# Changing a minibinder against ribosomal protein bL21

Target, large ribosomal subunit protein bL21 from the Patescibacteria group: MANTQAVIELSGHQHLVSKDDTFSVDQHLDLEVGKTFTTDQVLLVIEDDKATVGTPLVKGASVTLKVEELGKGKKIDISRFKAKSRYRRRKGHRQPQTKLTVTKISLK

Starting binder, 81 residues: SMEEVKRALLELLDIMVDEDDERLIRNSFFAARILLEFYKRKGEKGAEKLEKIFREIEKLYEEGNATEENKEKVRKLVEEQ

A model of the two together, with the target as the first chain:
């Protein structure tokens, strides 16, 4: 049972992922749905019972991700506090979210 | 192996004072924590002691108390494991 995991950093957040995992990041990636990209921001790789730790990155390691969805994300609405209506920092800003699937974890 | 954990902890001691990139430092702390949890689940001998030392390193960083004296004290604890 070969089960490879990796810790990657994307958009300021760390993710522990395995092949075929799906997760979201709070960032718009300038890519089309269905496109893949590869990141070398790999902090740790776990292969079965062995771990390879980065210093700070694991050299030769990469994770390939597929863009599943490009969304506007959840709109943050603070206007529910009517007594605080003068506090309106959310003028139409949407927090972008991108849904990604891990297609490959490679350790050279 | 526990040698990889030791190296990761020693690296943390080195970067947390000399590095201005807080994101890099947080990434390194996160990776070390995951590595220690991995070895703890495997029941590796010494993982719990190294985890206690890791928590001391976290405390030094969070409190801004990573003097050379404190770092050397913790470095010796790591090397003794």
């Amino acid at each position: 049972m070969a089960n490879t995991q990796a810790v990657i950093e994307l958009s300021g957040h760390q993710h522990l992922v395995s092949k075929d995992d799906t997760f979201s990041v709070d960032q718009h990636l300038d890519l089309e749905v269905g496109k893949t990209f590869t990141t070398d921001q790999v902090l740790l790789v776990i292969e079965d019972d062995k771990a390879t730790v980065g210093t700070p990155l694991v050299k030769g390691a990469s994770v390939t991700l597929k863009v599943e969805e490009l969304g506007k994300g959840k709109k943050i609405d603070i206007s529910r506090f009517k007594a605080k209506s003068r506090y309106r920092r959310r003028k139409g800003h949407r927090q972008p979210q991108t849904k990604l699937t891990v297609t490959k974890i490679s350790l050279k | 192996s526990m040698e990889e954990v030791k190296r990761a902890l020693l690296e943390l001691l080195d970067i947390m004072v000399d590095e201005d990139d807080e994101r890099l430092i947080r990434n390194s702390f996160f990776a070390a924590r995951i590595l220690l949890e991995f070895y703890k689940r495997k029941g590796e001998k010494g993982a719990e002691k190294l985890e206690k030392i890791f928590r001391e390193i976290e405390k030094l960083y969070e409190e801004g108390n990573a003097t050379e004296e404190n770092k050397e004290k913790v470095r010796k604890l790591v090397e003794e494991q």

The site lies mostly on the target's strands, where nonpolar Val7, Leu43, Leu44, Ile46, Ala51 and Val53 accompany polar Glu9, Gln14 and Lys50. Loops contribute Asp49 and Pro56. The starting binder meets this surface through helix 2, from Arg23 to Lys42.

Every structure and outcome here is predicted, and none comes from measurement. Each mutant is made from, and compared with, the best design so far, called the incumbent.

## 1. Mutant p.Arg26Lys

The change p.Arg26Lys is predicted to be roughly binding-neutral, so the incumbent stays. At this helix 2 position, arginine and lysine both carry a positive charge and only graze target Gln14.

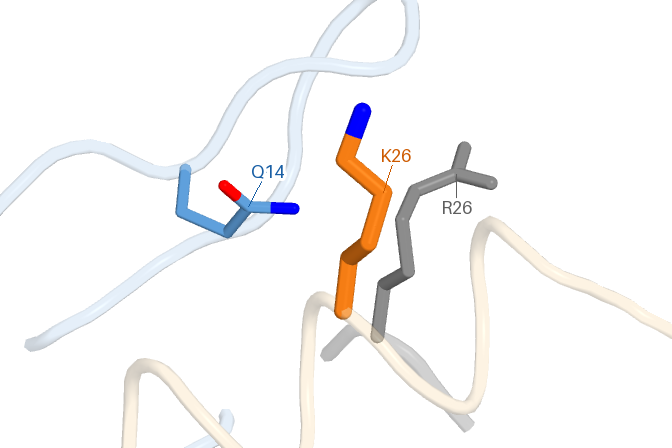
p.Arg26Lys beside target Gln14, with the old side chain gray, the new one orange and target residues blue. Here and below, any dashes link polar atoms that lie close in one sampled model; the text follows the consensus of the predictions, so the two can differ.

## 2. Mutant p.Glu4Asn, p.Phe38Leu, p.Lys40Ile

Together, p.Glu4Asn, p.Phe38Leu and p.Lys40Ile signal a predicted affinity gain, and all are carried forward. On helix 1, Asn4 replaces glutamate's glancing contacts with a hydrogen bond to the backbone of target Ala51. On helix 2, Leu38 gives up phenylalanine's packing against target Ile46 and Asp49 to Ala51, while position 40 has no lasting contact either way.

Elsewhere, binder Met2, Leu12 and Ala31 gain packing, while Ile34, Leu35 and Lys42 each lose an interaction. No single change can be credited.

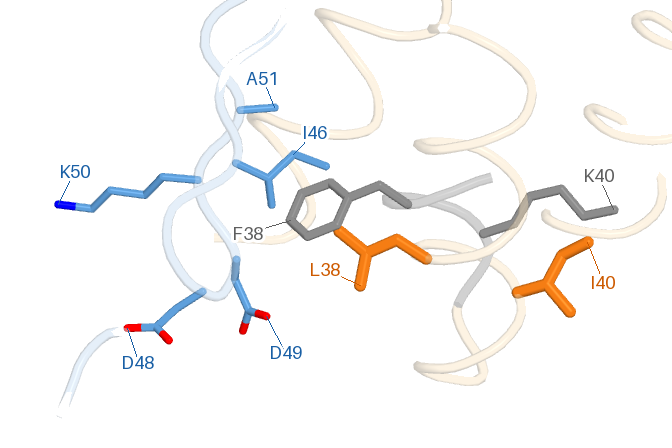
p.Phe38Leu and p.Lys40Ile, with target Ile46 and Asp48 to Ala51.

## 3. Mutant p.Val17Leu

For predicted binding, p.Val17Leu is highly detrimental to this incumbent and is set aside. Val17, on helix 1, has no stable contact with the target, and the mutant cannot be placed reliably. The contacts do not explain the loss.

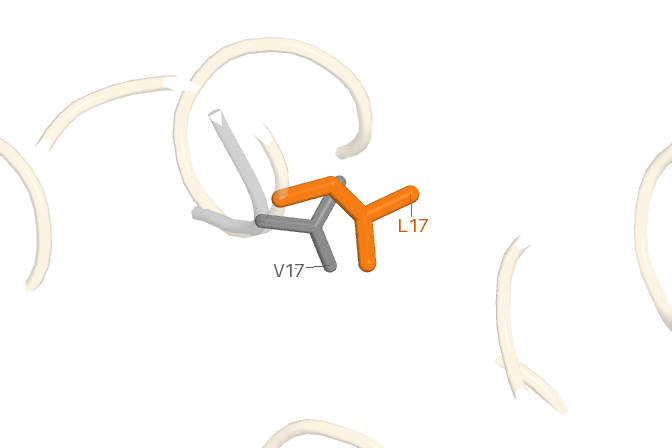
p.Val17Leu laid onto the incumbent's pose, with no target residue near enough to draw.

## 4. Mutant p.Val5Ile

In the model, p.Val5Ile renders the binder more potent at binding, and it is kept. Valine on helix 1 only brushes target Asp49 and Ala51, whereas isoleucine rests against both and against Lys50. Its extra carbon probably closes a small gap.

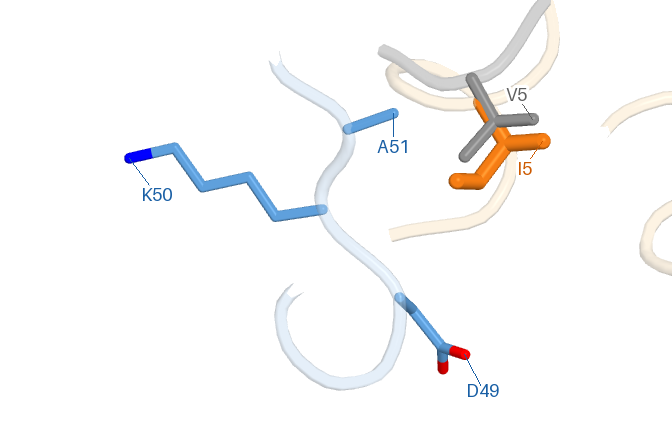
p.Val5Ile with target Asp49, Lys50 and Ala51.

## 5. Mutant p.Ser28Tyr

The prediction suggests that p.Ser28Tyr binds more strongly than the incumbent, which it replaces. Serine on helix 2 makes no lasting contact, but tyrosine reaches target Pro56, and aromatic rings generally pair well with proline. Binder Ile15 also gains contact with target Thr55, although binder Ser1, Ile5 and Leu35 each lose an interaction.

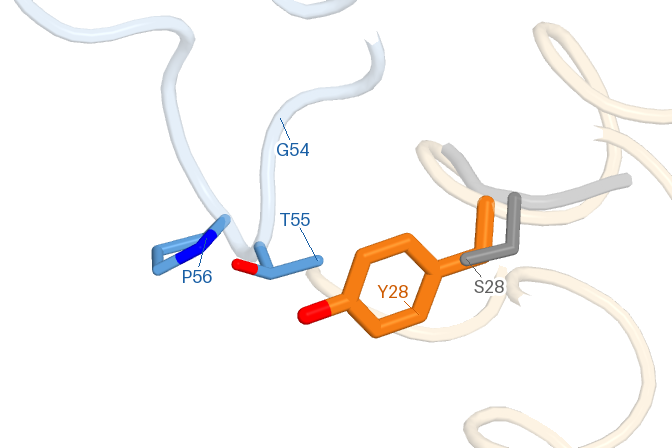
p.Ser28Tyr with target Gly54, Thr55 and Pro56.

## 6. Mutant p.Tyr28Thr

As modelled, the p.Tyr28Thr mutant engages the target less strongly than the incumbent does, so Tyr28 stays. Threonine loses target Pro56, and binder Ile15 loses target Thr55. Like serine, threonine appears too short to reach this loop.

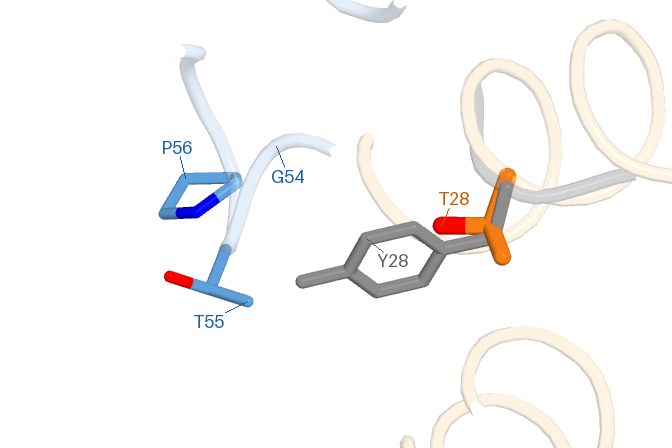
p.Tyr28Thr with target Gly54, Thr55 and Pro56.

## 7. Mutant p.Arg26Val

The change p.Arg26Val is computed to be about neutral for binding and is not adopted. Valine skims target Gln14 just as arginine and lysine do, suggesting that neither charge nor length matters much here.

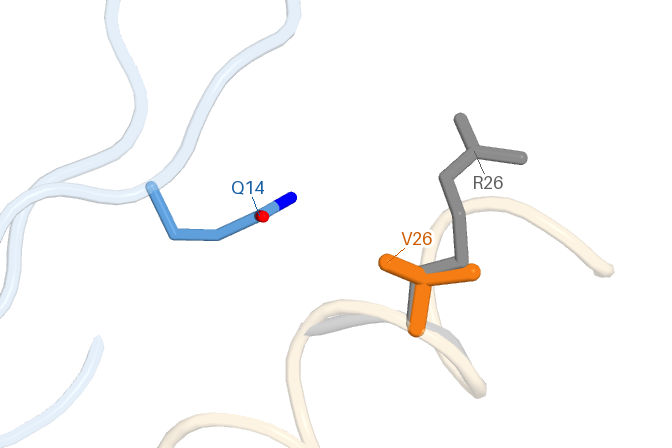
p.Arg26Val beside target Gln14.

## 8. Mutant p.Asn4Glu, p.Asp14Met, p.Tyr28Thr

Combining p.Asn4Glu, p.Asp14Met and p.Tyr28Thr points to a large predicted affinity loss, and the incumbent stands. Glu4 forfeits the hydrogen bond to target Ala51 and the packing against Lys50, while bringing a negative charge near Asp49. Thr28 again misses target Pro56, and position 14 on helix 1 makes no lasting contact before or after. The drop exceeds that of p.Tyr28Thr alone, so one or both other changes probably contribute.

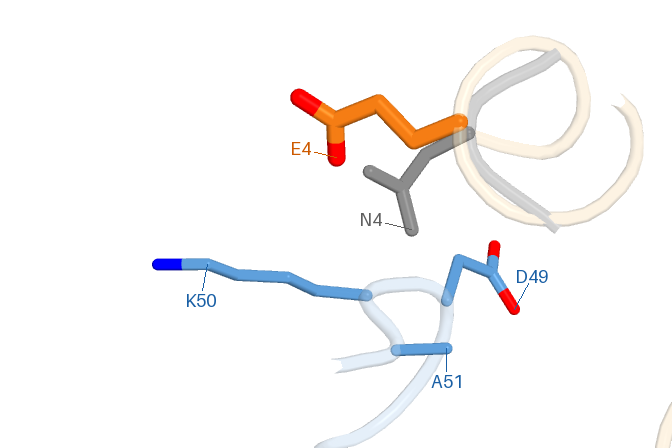
p.Asn4Glu with target Asp49, Lys50 and Ala51.

## 9. Mutant p.Phe30Ala

For modelled binding, p.Phe30Ala is severely detrimental and is dropped. Phe30, on helix 2, lies against target Val7, Gln14 and His15, of which alanine keeps only Gln14. The binder shifts, and its Met2 and Asn4 lose their contacts, suggesting that the ring helps position the whole interface.

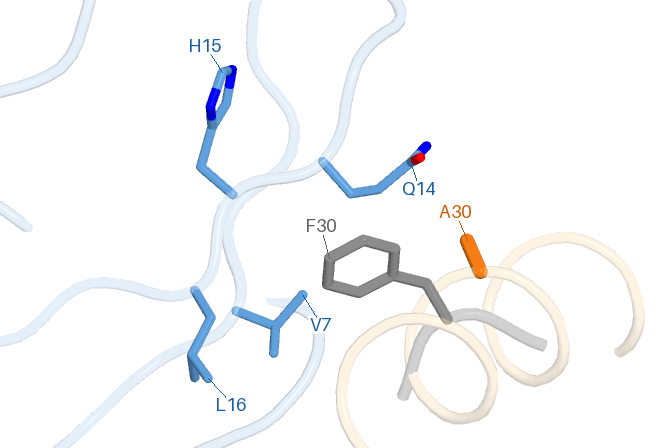
p.Phe30Ala with target Val7 and Gln14 to Leu16.

## 10. Mutant p.Phe30Thr

The change p.Phe30Thr is expected to make the binder far less potent at binding, so Phe30 remains. Threonine also retains only target Gln14, and packing is lost at binder Met2 and Arg23. A small branched side chain apparently cannot cover the ring's footprint.

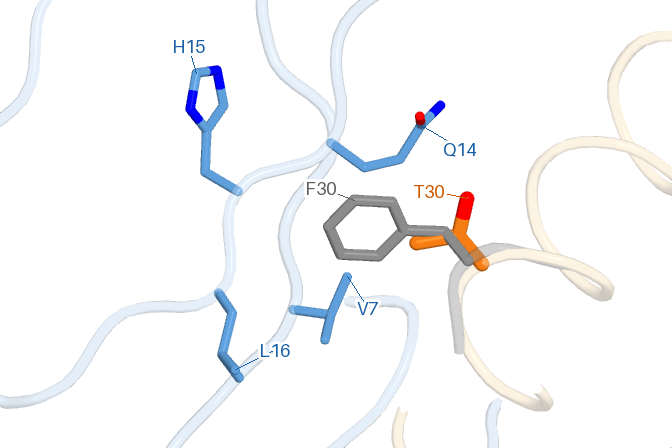
p.Phe30Thr with target Val7 and Gln14 to Leu16.

## 11. Mutant p.Val17Leu

It seems from the prediction that p.Val17Leu now binds more strongly than the incumbent, and it is carried forward. Neither side chain holds a target contact, but binder Leu35 regains target Ala51, so any effect may be indirect.

The same change fares far worse in mutant 3, which lacks Ile5 and Tyr28. The contacts do not explain the reversal, but it warns that an outcome in one background need not transfer to another.

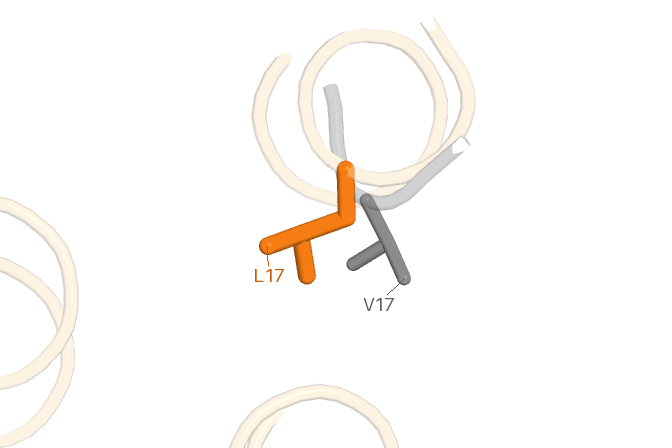
p.Val17Leu, with no target residue near enough to draw.

## 12. Mutant p.Asn27Arg, p.Tyr28Phe, p.Ile34Phe

With p.Asn27Arg, p.Tyr28Phe and p.Ile34Phe, the binder is predicted to engage the target far less strongly, and the incumbent stays. In the incumbent's helix 2, Asn27 hydrogen-bonds to target Glu9 and Gln14, Tyr28 meets target Pro56, and Ile34 meets target Leu16 and Leu44. The mutant has no dependable placement. Bulkier residues at 27 and 34 may crowd the interface, but their effects cannot be separated.

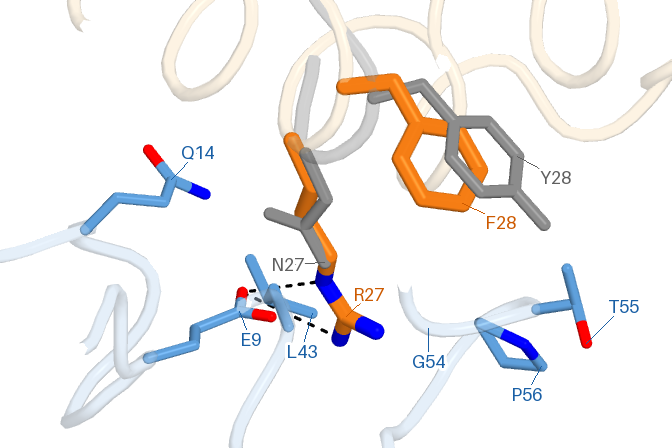
p.Asn27Arg and p.Tyr28Phe, with target Glu9, Gln14, Leu43 and Pro56.

## 13. Mutant p.Glu11Pro

The change p.Glu11Pro is a large predicted loss for binding and is discarded. Glu11 only grazes target Thr55, yet with proline there, binder Asn4 and Leu35 lose their interactions with target Ala51. Proline lacks the backbone hydrogen that helices use for bonding, so it plausibly distorts helix 1.

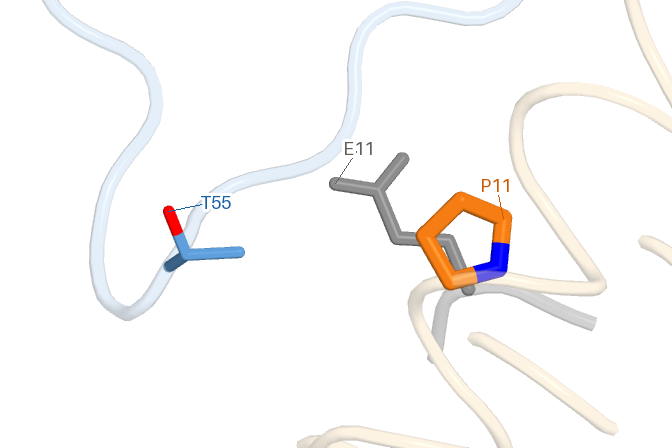
p.Glu11Pro beside target Thr55.

## 14. Mutant p.Arg23Glu, p.Tyr28Arg, p.Lys42Glu

The set p.Arg23Glu, p.Tyr28Arg and p.Lys42Glu flags a large computed affinity loss and is not kept. The charge reversals remove helix 2's salt bridges, from Arg23 to target Glu9 and from Lys42 to target Asp49, and Glu23 now sits near Glu9's like charge. Arg28 trades packing against target Pro56 for a hydrogen bond to the Gly54 backbone. Charge mismatch is a likely contributor, though no change is isolated.

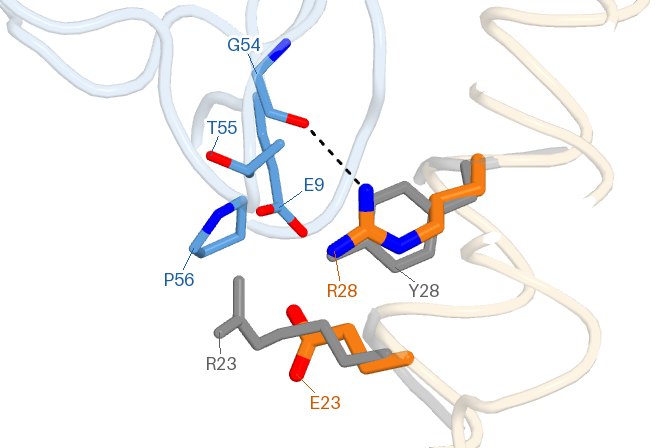
p.Tyr28Arg and p.Arg23Glu, with target Glu9 and Gly54 to Pro56.

## 15. Mutant p.Leu24Phe, p.Ala31Gly, p.Leu35Asn

For predicted binding, p.Leu24Phe, p.Ala31Gly and p.Leu35Asn are together very detrimental, leaving the incumbent in place. Along helix 2, Leu24 normally meets target Pro56, Ala31 meets target Leu44, and Leu35 meets target Leu44, Ile46 and Ala51. The mutant's position is uncertain. Glycine may loosen the helix, asparagine may suit the nonpolar patch poorly, and phenylalanine may be too bulky.

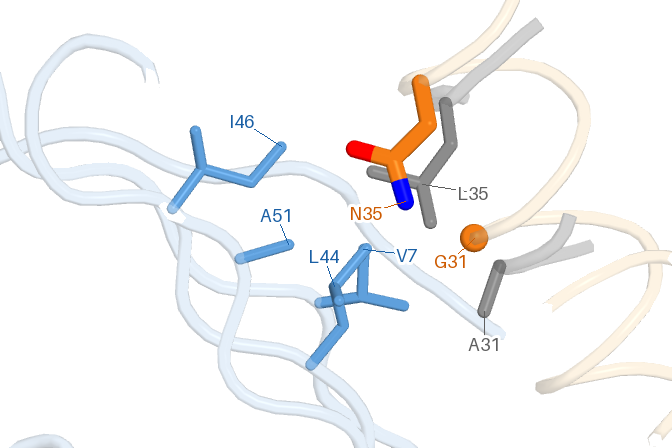
p.Leu35Asn and p.Ala31Gly laid onto the incumbent's pose, with target Val7, Leu44, Ile46 and Ala51.

## 16. Mutant p.Ala31Arg

As computed, p.Ala31Arg leaves the binder much less potent at binding, so Ala31 stays. Arginine lies against target Val7 and Leu43 instead of Leu44. Binder Leu12 and Leu24 lose packing, and Asn27 loses its hydrogen bond to target Glu9. A long, charged side chain probably fits badly on this nonpolar patch.

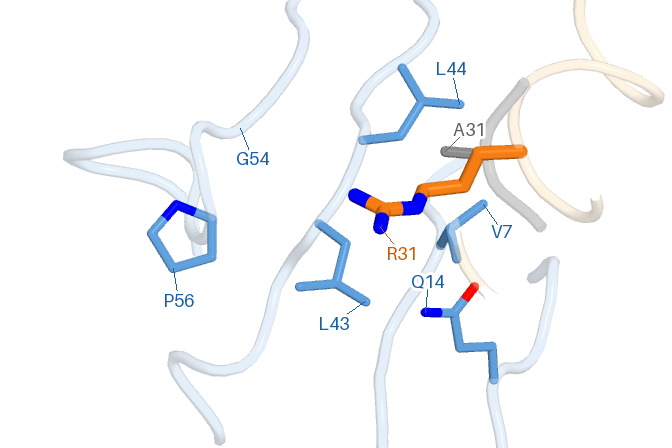
p.Ala31Arg with target Val7, Leu43, Leu44 and their neighbours.

## 17. Mutant p.Phe30Asn

The p.Phe30Asn mutant appears in the model to bind far less strongly than the incumbent and is dropped. Phe30 covers target Val7 and Gln14, whereas asparagine yields no reliable complex. A short polar amide is presumably a poor partner for valine.

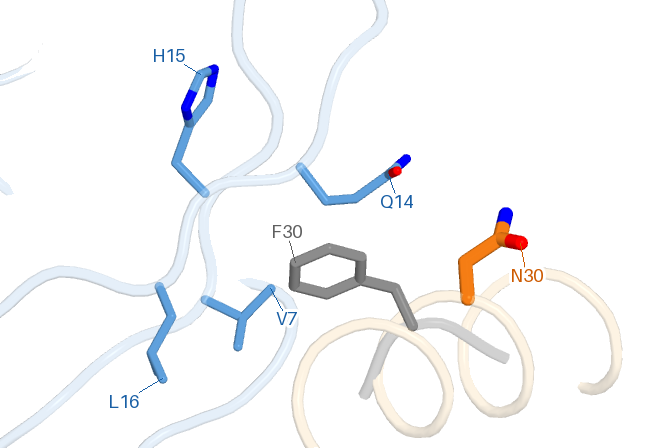
p.Phe30Asn with target Val7 and Gln14 to Leu16.

## 18. Mutant p.Phe30Leu

The p.Phe30Leu mutant is predicted to engage the target much more weakly than the incumbent, which stays. No trustworthy arrangement replaces the ring's contacts with target Val7 and Gln14. Since leucine is also nonpolar, phenylalanine's size and flat shape probably matter as well.

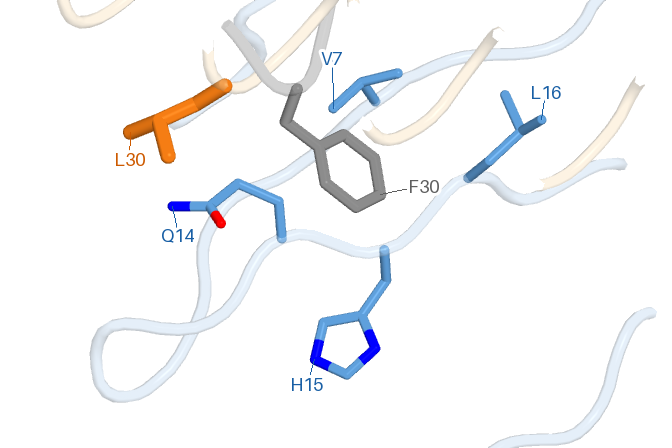
p.Phe30Leu with target Val7 and Gln14 to Leu16.

## 19. Mutant p.Asn4Trp

The change p.Asn4Trp is a predicted loss for binding and is not adopted. Tryptophan spreads over target Ile46 and Asp49 to Ala51 but gives up the hydrogen bond to the Ala51 backbone. Binder Met2, Ile5 and Ile34 also lose contacts. Broader packing apparently does not repay these losses.

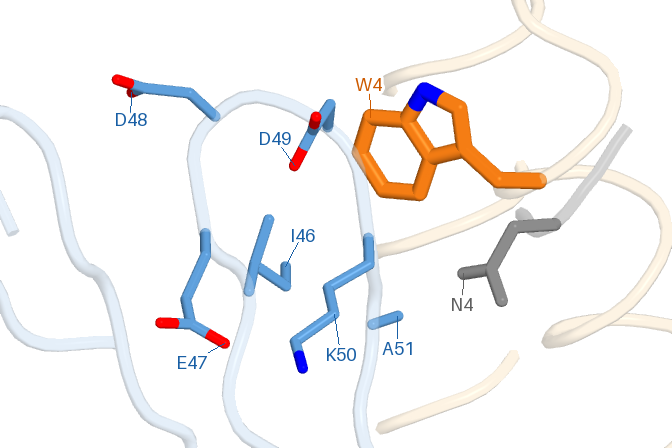
p.Asn4Trp with target Ile46 to Ala51.

## The resulting design

The best design overall is mutant 11: SMENIKRALLELLDIMLDEDDERLIRNYFFAARILLELYIRKGEKGAEKLEKIFREIEKLYEEGNATEENKEKVRKLVEEQ

It carries p.Glu4Asn, p.Val5Ile, p.Val17Leu, p.Ser28Tyr, p.Phe38Leu and p.Lys40Ile. It is predicted to bind far better than the starting binder, through a confidently modelled interface.

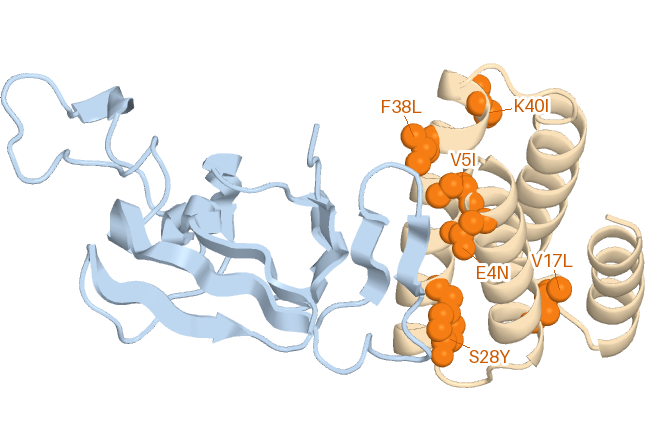
The final complex, with the target pale blue, the binder pale orange and side chains that differ from the start as orange spheres.

## What this target wants from a binder

On helix 2, the predictions favor phenylalanine at 30 against target Val7 and Gln14, and tyrosine at 28 joining Leu24 against target Pro56. Around target Leu44, they favor a small Ala31 with nonpolar Ile34 and Leu35. They also support keeping Asn27 for hydrogen bonds, and positive charges at 23 and 42 opposite target Glu9 and Asp49, although positions 23, 24, 27, 34, 35 and 42 are changed only in combinations. Position 26 tolerates both substitutions tried.

On helix 1, they favor Asn4 bonding to the backbone of target Ala51, with Ile5 packed alongside and Met2, Leu12 and Ile15 adding nonpolar contact. Leu17 helps only in the later background.

The predictions disfavor smaller residues at 30, short ones at 28, a long charged one at 31, tryptophan at 4, proline within helix 1 and, more tentatively, acidic side chains facing the target's own.